Interviewer: What is the target, and where does the binder sit?

Designer: It is a lipocalin-like domain-containing protein from Bacteroidota, possibly just one domain. A nanobody covers a site spanning helices, strands and loops. All structures and binding effects here are inferred by computation, not observed in experiments.

Interviewer: Numbering runs sequentially along each chain, with no antibody scheme.

The target is: MVKVIFSNSKIYKMKTILSLLCFFSAAFTYAQSPVGKWKKISHVSSYEGQTFDSHKALLQSRPCAAKVIWEINEDGTFRQNLEASGCDESYKKIQTKMYSQSVWKLAGNKLFIGGKEGIGQNYTISISGNKLVMTGTDGQGTITYQKS

The starting nanobody is: QVQLVESGGGLVQPGGSLRLSCAASGFSSLWYSRLSLGWFRQAPGQGLEAVAAIGGRGGSTYYADSVKGRFTISRDNSKNTLYLQMNSLRAEDTAVYYCAASGNPRLYPLIGFDYWGQGTLVTVSS

Computed backbone of the complex, before any changes:
């Protein structure tokens, strides 16, 4: 019987198949970081089949909020930058102070934003092109950002 | 237009009481009921302090330790109005008080307040 021809020893050099699998895995897996400067586009919640966009509602009374930059920084800080927004000074002071101690942490696609003591908000995130979508895990709704 | 407008500030003696109101306009009653609402204050030369907050769905509340037992936050969703009953006032309660709102119905006092009023001054002085 000719077993030698179908010996799996060199076919065990599935390094080729493993390399192809690694190649396919590498093609579908790459790290995307939320680090960057972002402009908020929407914050949508749903309730009983109705939706509400709280960011759009804010823009009706405070149009300058459309020009606020949200900063997810490499140093782990999360900041609101209102310098170029054109908002009035008292609003800028309050918003800057509100976020002056905020941090972020990422584990896989789970983003935390809050205080250093671990009290804050949790999101599942996706990044596609110039969009960051943050879906709250606790009824916060969905926030969409555009890369600034 | 969405607006928050505070009222009820003024001059009061130590041990006195004031009731602050915050009228919200530009929200439907349904969406107002989902807002988390809060009172913040800033004393002269001091940072901004969270005083009290109330959640949108369960009415969970937060109070700063400095005001517990003296201040009561409440809301009337039929009138789109937030209240702060301040009793046993002290000189250290002197501040500009701001009404604030968040589109997040879950109460998180550290972040998420995007709507702010212009403030009302409370002065506690003998």
């Amino acid at each position: 019987m000719v077993k030698v021809i179908f010996s799996n020893s060199k076919i065990y050099k599935m390094k080729t198949i493993l390399s192809l699998l690694c190649f396919f895995s590498a093609a579908f897996t790459y790290a995307q970081s939320p680090v960057g400067k972002w402009k908020k586009i929407s914050h949508v919640s749903s309730y009983e089949g109705q939706t509400f966009d709280s960011h759009k509602a804010l823009l009706q009374s405070r149009p300058c909020a459309a020009k606020v930059i949200w900063e997810i920084n490499e140093d782990g800080t999360f900041r609101q930058n209102l310098e170029a927004s054109g908002c009035d000074e008292s609003y800028k002071k309050i918003q800057t102070k509100m976020y002056s101690q905020s941090v972020w942490k990422l584990a896989g696609n789970k983003l935390f934003i809050g205080g250093k003591e671990g009290i804050g908000q949790n999101y599942t995130i996706s990044i596609s092109g110039n969009k960051l979508v943050m879906t709250g895990t606790d009824g916060q709704g969905t926030i969409t950002y555009q890369k600034s | 237009q969405v607006q928050l407008v505070e009222s009820g500030g003024g001059l009061v003696q130590p041990g006195g009481s004031l009731r602050l109101s915050c009228a919200a306009s530009g929200f439907s009653s349904l969406w107002y009921s989902r807002l988390s609402l809060g009172w913040f204050r800033q004393a002269p030369g001091q940072g901004l302090e969270a005083v009290a907050a109330i959640g949108g769905r369960g009415g969970s509340t937060y109070y700063a330790d400095s005001v517990k037992g003296r201040f009561t936050i409440s809301r009337d969703n039929s009138k789109n109005t937030l209240y702060l009953q301040m009793n046993s006032l002290r000189a250290e309660d002197t501040a500009v008080y701001y009404c604030a709102a968040s589109g997040n119905p879950r109460l998180y006092p550290l972040i998420g307040f995007d709507y702010w009023g212009q403030g009302t001054l409370v002065t506690v002085s003998s």

Each trial builds on the reference, the best design so far. What does P105T/Y108N do in CDR3?

Designer: Binder P105 grazes target G139, while Y108 lies against target G120 and Q121 and hydrogen-bonds to D138. The pair is predicted to be strongly deleterious. No reliable pose emerges; losing the tyrosine's ring and reach may be responsible, though neither substitution is isolated.

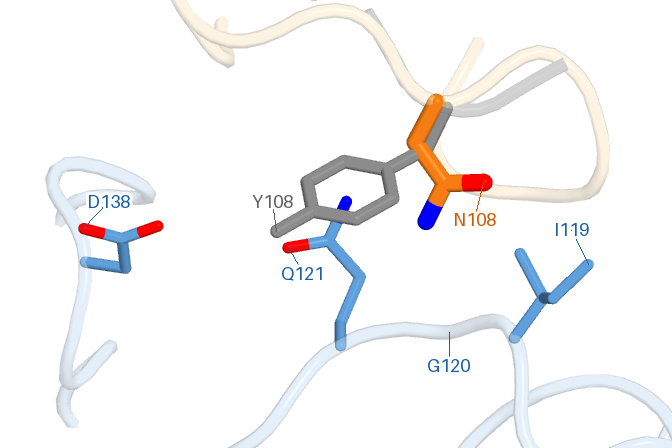
Y108N near target I119, G120, Q121 and D138, with the old side chain gray, the new one orange and target residues blue. Each close-up shows one of several predicted models, with close polar atoms joined by dashes; the discussion ignores those that don't recur across predictions.

Interviewer: What about R57S/G58D/N104T/L110N?

Designer: In CDR2, R57 brushes target Y47 and G58 has no stable partner. In CDR3, N104 hydrogen-bonds to target Q121 and touches Q140, while L110 meets target I119. The set is expected to help and becomes the reference. Binder T104 keeps only Q140, and N110 touches target G114 while its backbone bonds to Q121. Neither CDR2 position holds a contact, so the gain may come from CDR3.

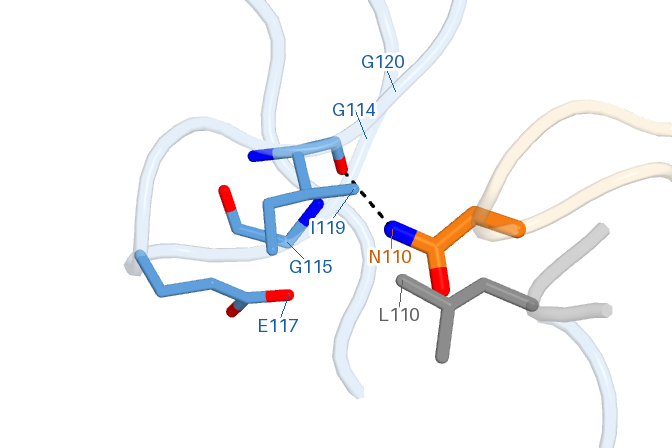
L110N beside target G114, G115, E117, I119 and G120.

Interviewer: And G103P, also in CDR3?

Designer: The glycine only skims target S45 and S54. Proline scores far above the reference and is carried forward. Its ring rests on target H43 and S54, and binder W31 gains contact with target Y47. Proline probably both fills space and stiffens the loop.

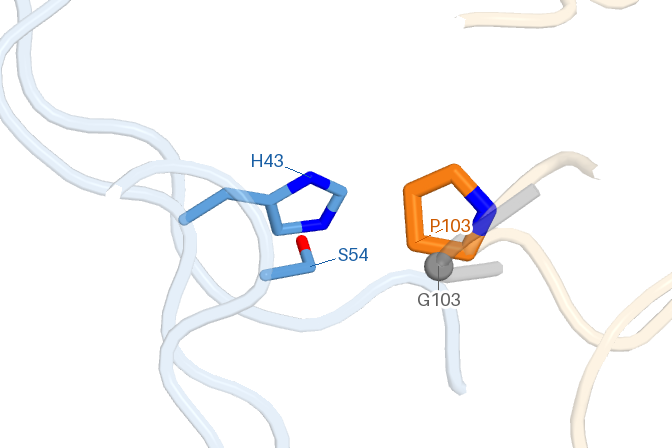
G103P with target H43 and S54.

Interviewer: How does F27T fare in CDR1?

Designer: Binder F27 leans against target F52. Threonine is predicted to weaken binding greatly. It makes no lasting contact, and binder Q1 loses its hydrogen bond to the backbone of target Q60, while W31 leaves target T51. A small polar residue may support this region less well than a bulky hydrophobic one.

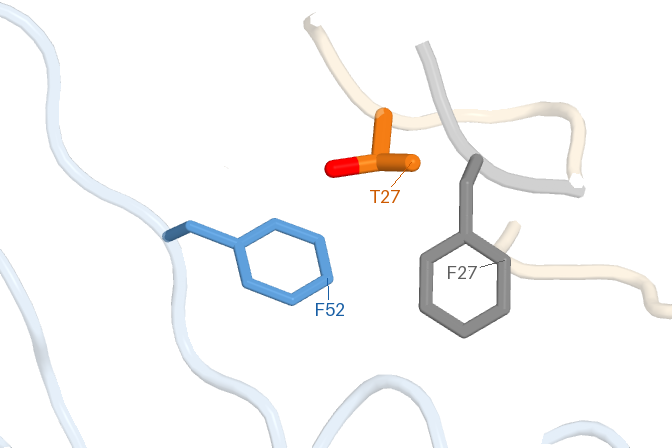
F27T with target F52.

Interviewer: What happens with R34I/N110V/I111A/F113G?

Designer: R34, in CDR1, touches target Y47. In CDR3, N110 meets target G114, I111 grazes target M98 and Q121, and the F113 backbone bonds to target Q95. This combination is expected to hurt badly. Binder I34 keeps Y47 and V110 adds contacts with target Q101, S102 and G115, but A111 and G113 make only glancing ones, and Y108 loses its bond to target D138. Removing two large hydrophobic side chains may unsettle CDR3.

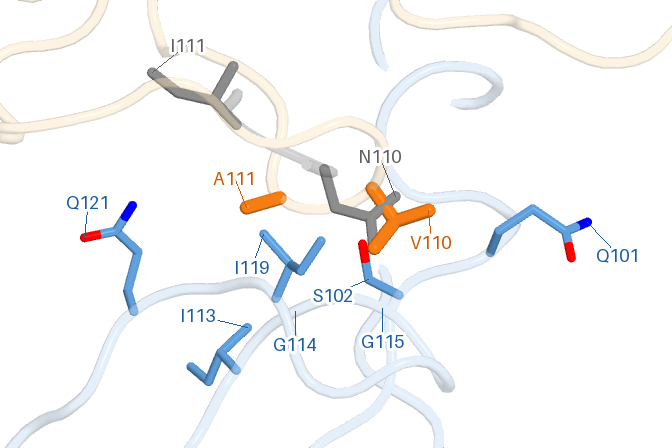
N110V/I111A among target Q101, S102, I113, G114, G115 and Q121.

Interviewer: What of P103Y/Y115R, at opposite ends of CDR3?

Designer: P103 sits on target H43 and S54; binder Y115 contacts target L58 and bonds to the S54 backbone. The result scores far below the reference. Binder Y103 trades H43 for target F52. R115 keeps L58 and bonds to target S61, but lies near target R62. Charge repulsion and loss of the proline could both contribute.

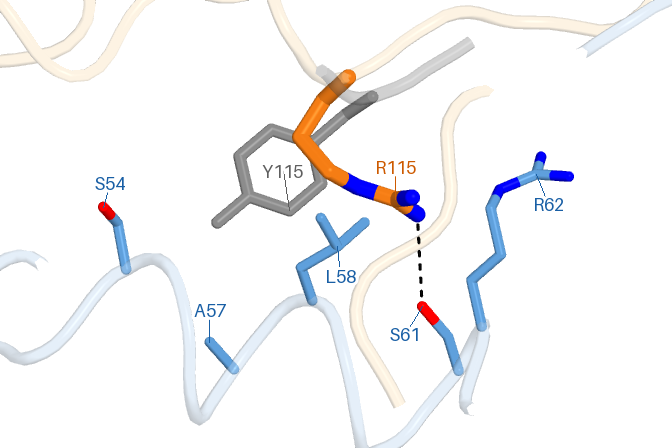
Y115R near target S54, L58, S61 and R62.

Interviewer: And R106D/D114S in the same loop?

Designer: Binder R106 forms a salt bridge with target D138, while D114 touches target L58 and bonds through its backbone to Y91. The predicted effect is severely deleterious. The complex cannot be modelled with confidence, so repulsion between the new aspartate and D138 is only a plausible explanation.

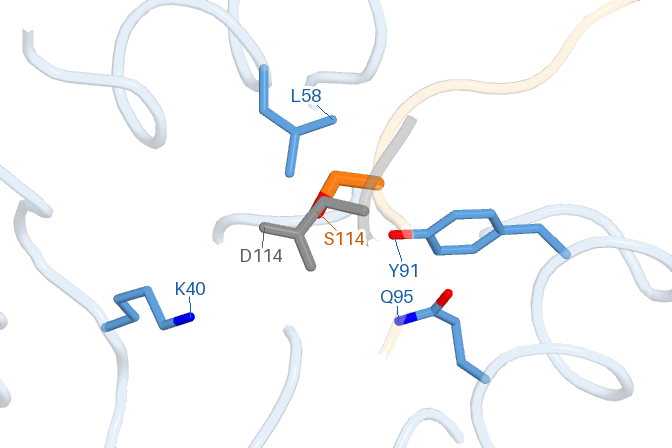
D114S with target K40, L58, Y91 and Q95.

Interviewer: What does P105Y do by itself?

Designer: This CDR3 proline now rests against target G139. Tyrosine is expected to hurt. Despite its size, it merely brushes target D138 and G139, and binder N110 loses target G114. The proline may help shape the loop.

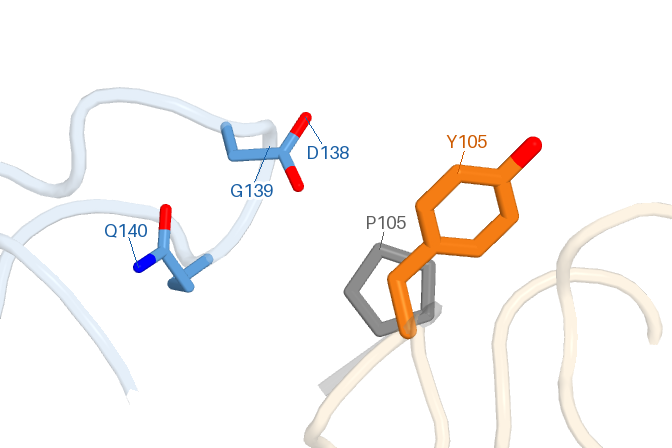
P105Y beside target D138, G139 and Q140.

Interviewer: How about R34V/N110L?

Designer: Binder R34 contacts target Y47, and N110 contacts target G114. Together the substitutions are predicted to weaken binding sharply. V34 retains Y47, but L110 leaves G114 and just grazes target M98, while binder P109 settles onto target G120 and Q121. That suggests a shifted pose, which either change could cause.

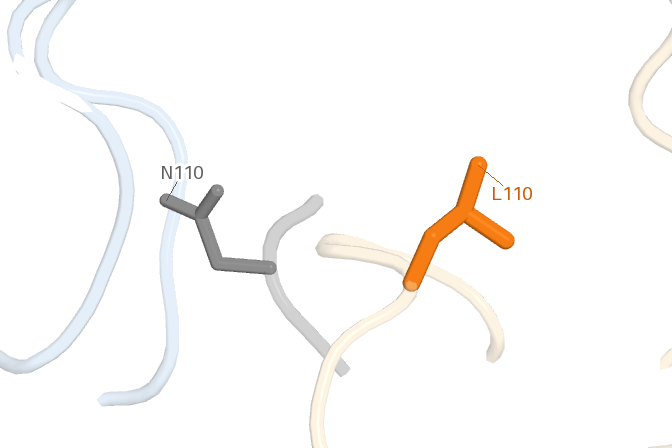
N110L, with the old binder laid onto the new pose and no target residue close enough to draw.

Interviewer: And F27Y/N110I, across CDR1 and CDR3?

Designer: The old residues touch target F52 and G114, respectively. This variant scores far below the reference. Both contacts survive, and the I110 backbone bonds to target Q121, although binder L30 loses target Q50. The contacts do not explain so large a drop.

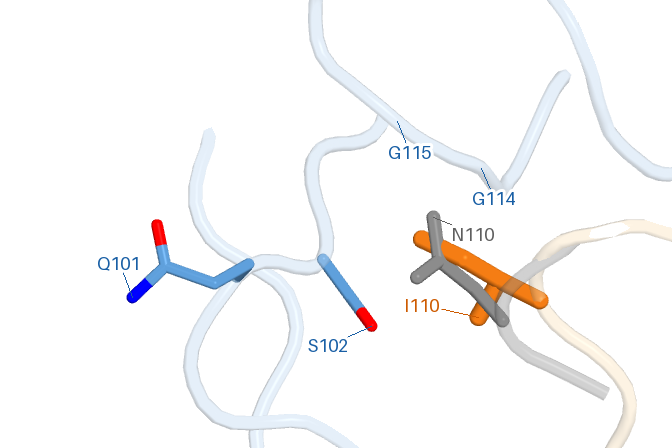
N110I near target Q101, S102, G114 and G115.

Interviewer: What comes of T104S/I111L/G112E/D114R, all in CDR3?

Designer: The first three make light contacts: T104 with target Q121 and Q140, I111 with target M98 and Q121, and G112 with target Y99. D114 meets target L58 and Y91. The set is predicted to be highly deleterious. Binder S104 and L111 change little, and E112 forms a salt bridge with target K40. R114 bonds to target H43 and S54, but loses the backbone bond to Y91 and brings positive charge near K40. That repulsion, or losing glycine's flexibility, may outweigh the new bonds.

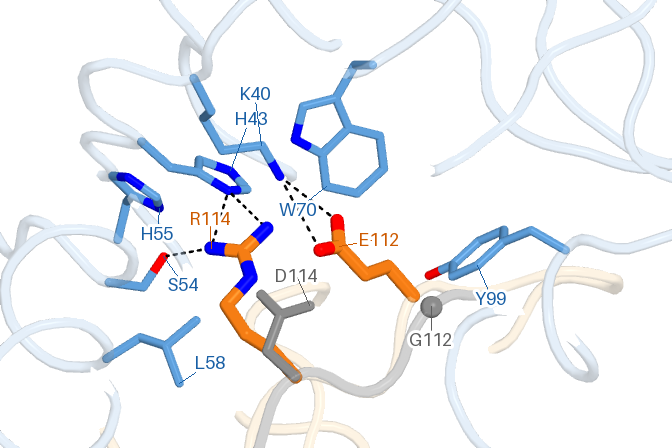
G112E/D114R among target K40, H43, S54, L58, W70 and Y99.

Interviewer: What about R106E alone?

Designer: The CDR3 arginine pairs with target D138. Reversing its charge is predicted to weaken binding. Glutamate finds no stable partner, and binder Y108 also loses its bond to D138. This acidic spot probably prefers a positive neighbor.

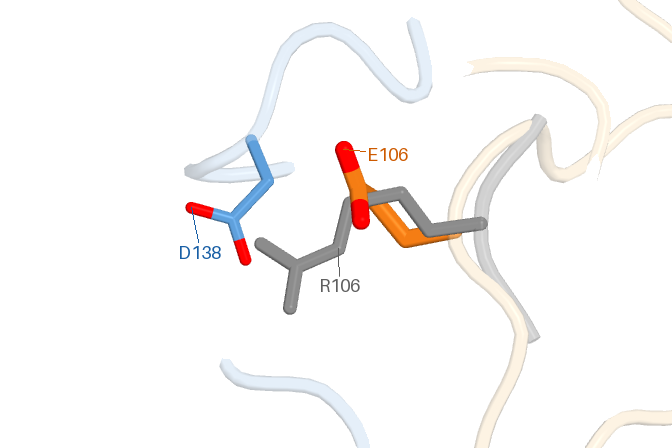
R106E with target D138.

Interviewer: How does S57R/T104N/R106Y/N110Y compare?

Designer: S57, in CDR2, has no regular contact, and T104 skims target Q121 and Q140. Binder R106 and N110 engage target D138 and G114, respectively. The combination is expected to hurt considerably. N104 regains its bond to Q121, and Y110 spreads over target Q101, S102, G114 and G115. However, binder Y106 touches D138 without a salt bridge, and Y108 loses its hydrogen bond there. Those polar losses may outweigh the added surface.

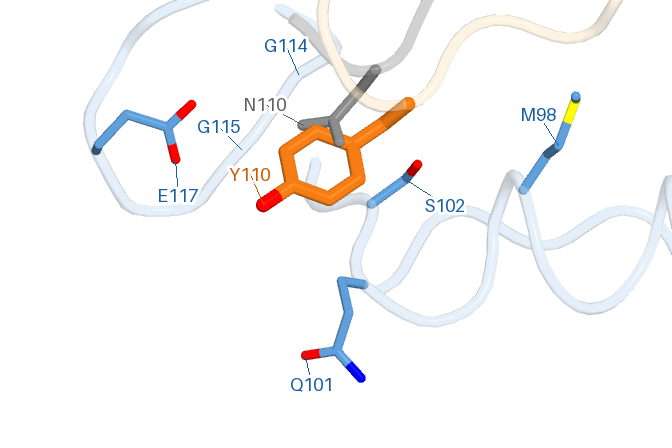
N110Y against target Q101, S102, G114 and G115.

Interviewer: And F27L/Y115M?

Designer: Binder F27 meets target F52, while Y115 touches target L58 and bonds to the S54 backbone. The pair is predicted to be about neutral, so the reference stays. L27 has no persistent contact, and M115 lies against S54 and L58 without the hydrogen bond. Hydrophobic bulk may suffice at both positions, or opposing effects may cancel.

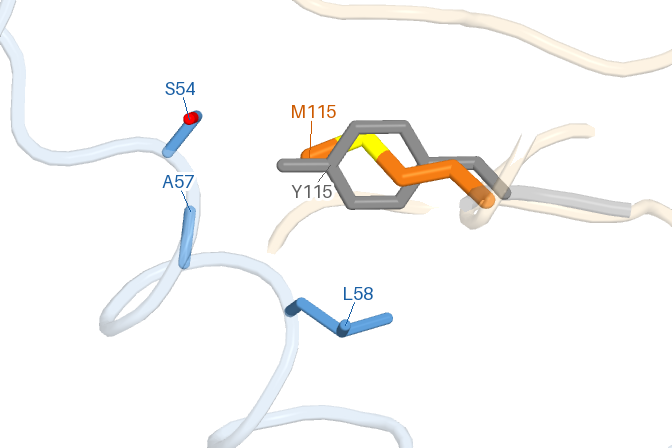
Y115M with target S54, A57 and L58.

Interviewer: What does L30W/D114Q do?

Designer: L30, in CDR1, touches target Y47 and Q50; D114 has its contact with target L58 and backbone bond to Y91. The design scores far below the reference. W30 covers target Y47 and F52, while binder F27 loses F52 and W31 loses target S45 and S46. Q114 keeps L58 but drops the bond. Tryptophan may crowd its neighbors, though the aspartate's loss could matter as much.

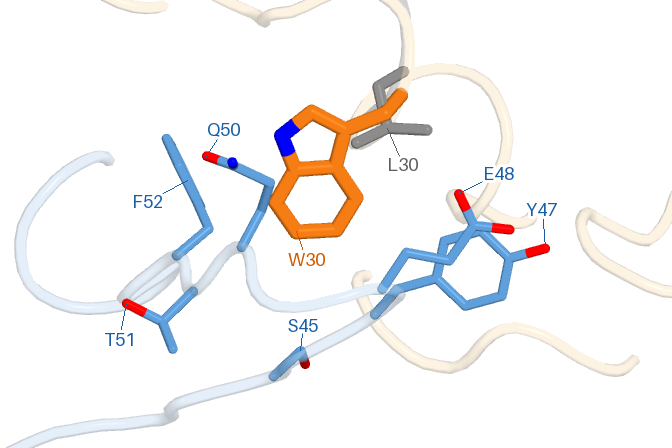
L30W near target S45, Y47, Q50 and F52.

Interviewer: What about S29R/L107F?

Designer: Neither S29 in CDR1 nor L107 in CDR3 consistently touches the target. The pair is predicted to be beneficial and becomes the reference. The new side chains also lack stable contacts. Binder L30 gains target E48 and F52, W31 exchanges target S45 and S46 for S54, and F27 leaves target F52. The effect may be indirect, through loop shape, but the contacts do not settle it.

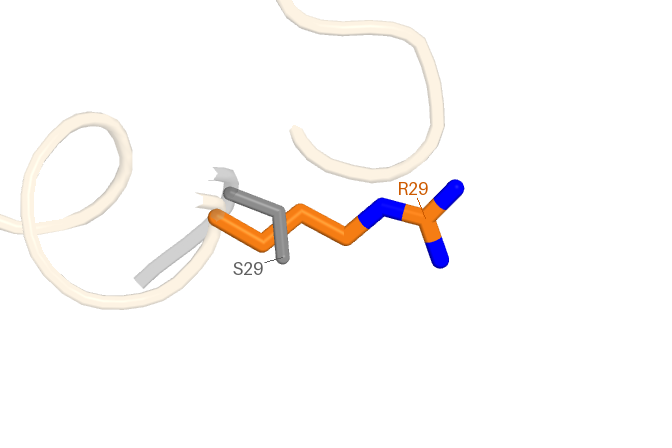
S29R, with no target residue close enough to draw.

Interviewer: Which design is best overall?

Designer: That one, carrying S29R/R57S/G58D/G103P/N104T/L107F/L110N. It scores far above the start, with a confidently predicted interface.

Its sequence is: QVQLVESGGGLVQPGGSLRLSCAASGFSRLWYSRLSLGWFRQAPGQGLEAVAAIGGSDGSTYYADSVKGRFTISRDNSKNTLYLQMNSLRAEDTAVYYCAASPTPRFYPNIGFDYWGQGTLVTVSS

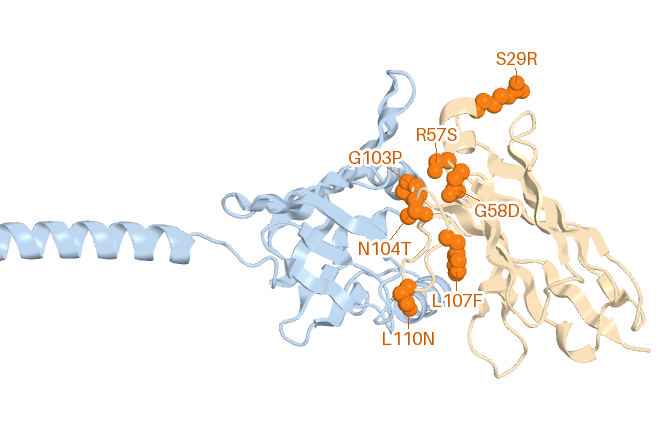
The whole final complex, with the target pale blue, the binder pale orange and side chains that differ from the start as orange spheres.

Interviewer: So what does this target want from a binder?

Designer: The predictions most clearly favor proline at binder position 103, against target H43 and S54. Elsewhere in CDR3, they favor P105 near target D138, and arginine over glutamate at 106, although that salt bridge is not among the final model's steady contacts. Combined substitutions give less direct support to aromatic Y108 over target G120 and Q121, polar N110 by target G114, hydrophobic I111 on target I113, and tyrosine or perhaps methionine at 115 against target L58. Binder G112 and F113 supply backbone bonds to target Y99 and Q95.

Hydrophobic side chains carry much of the rest: binder L30 and W31 around target F52, and framework F40, L48 and W116, never varied here, on target I94 and M98. The predictions argue against threonine at 27 and, more tentatively, against shrinking 108, 111 or 113, replacing D114, or placing arginine near target K40 or R62. They favor preserving CDR3's fit over simply adding contacts.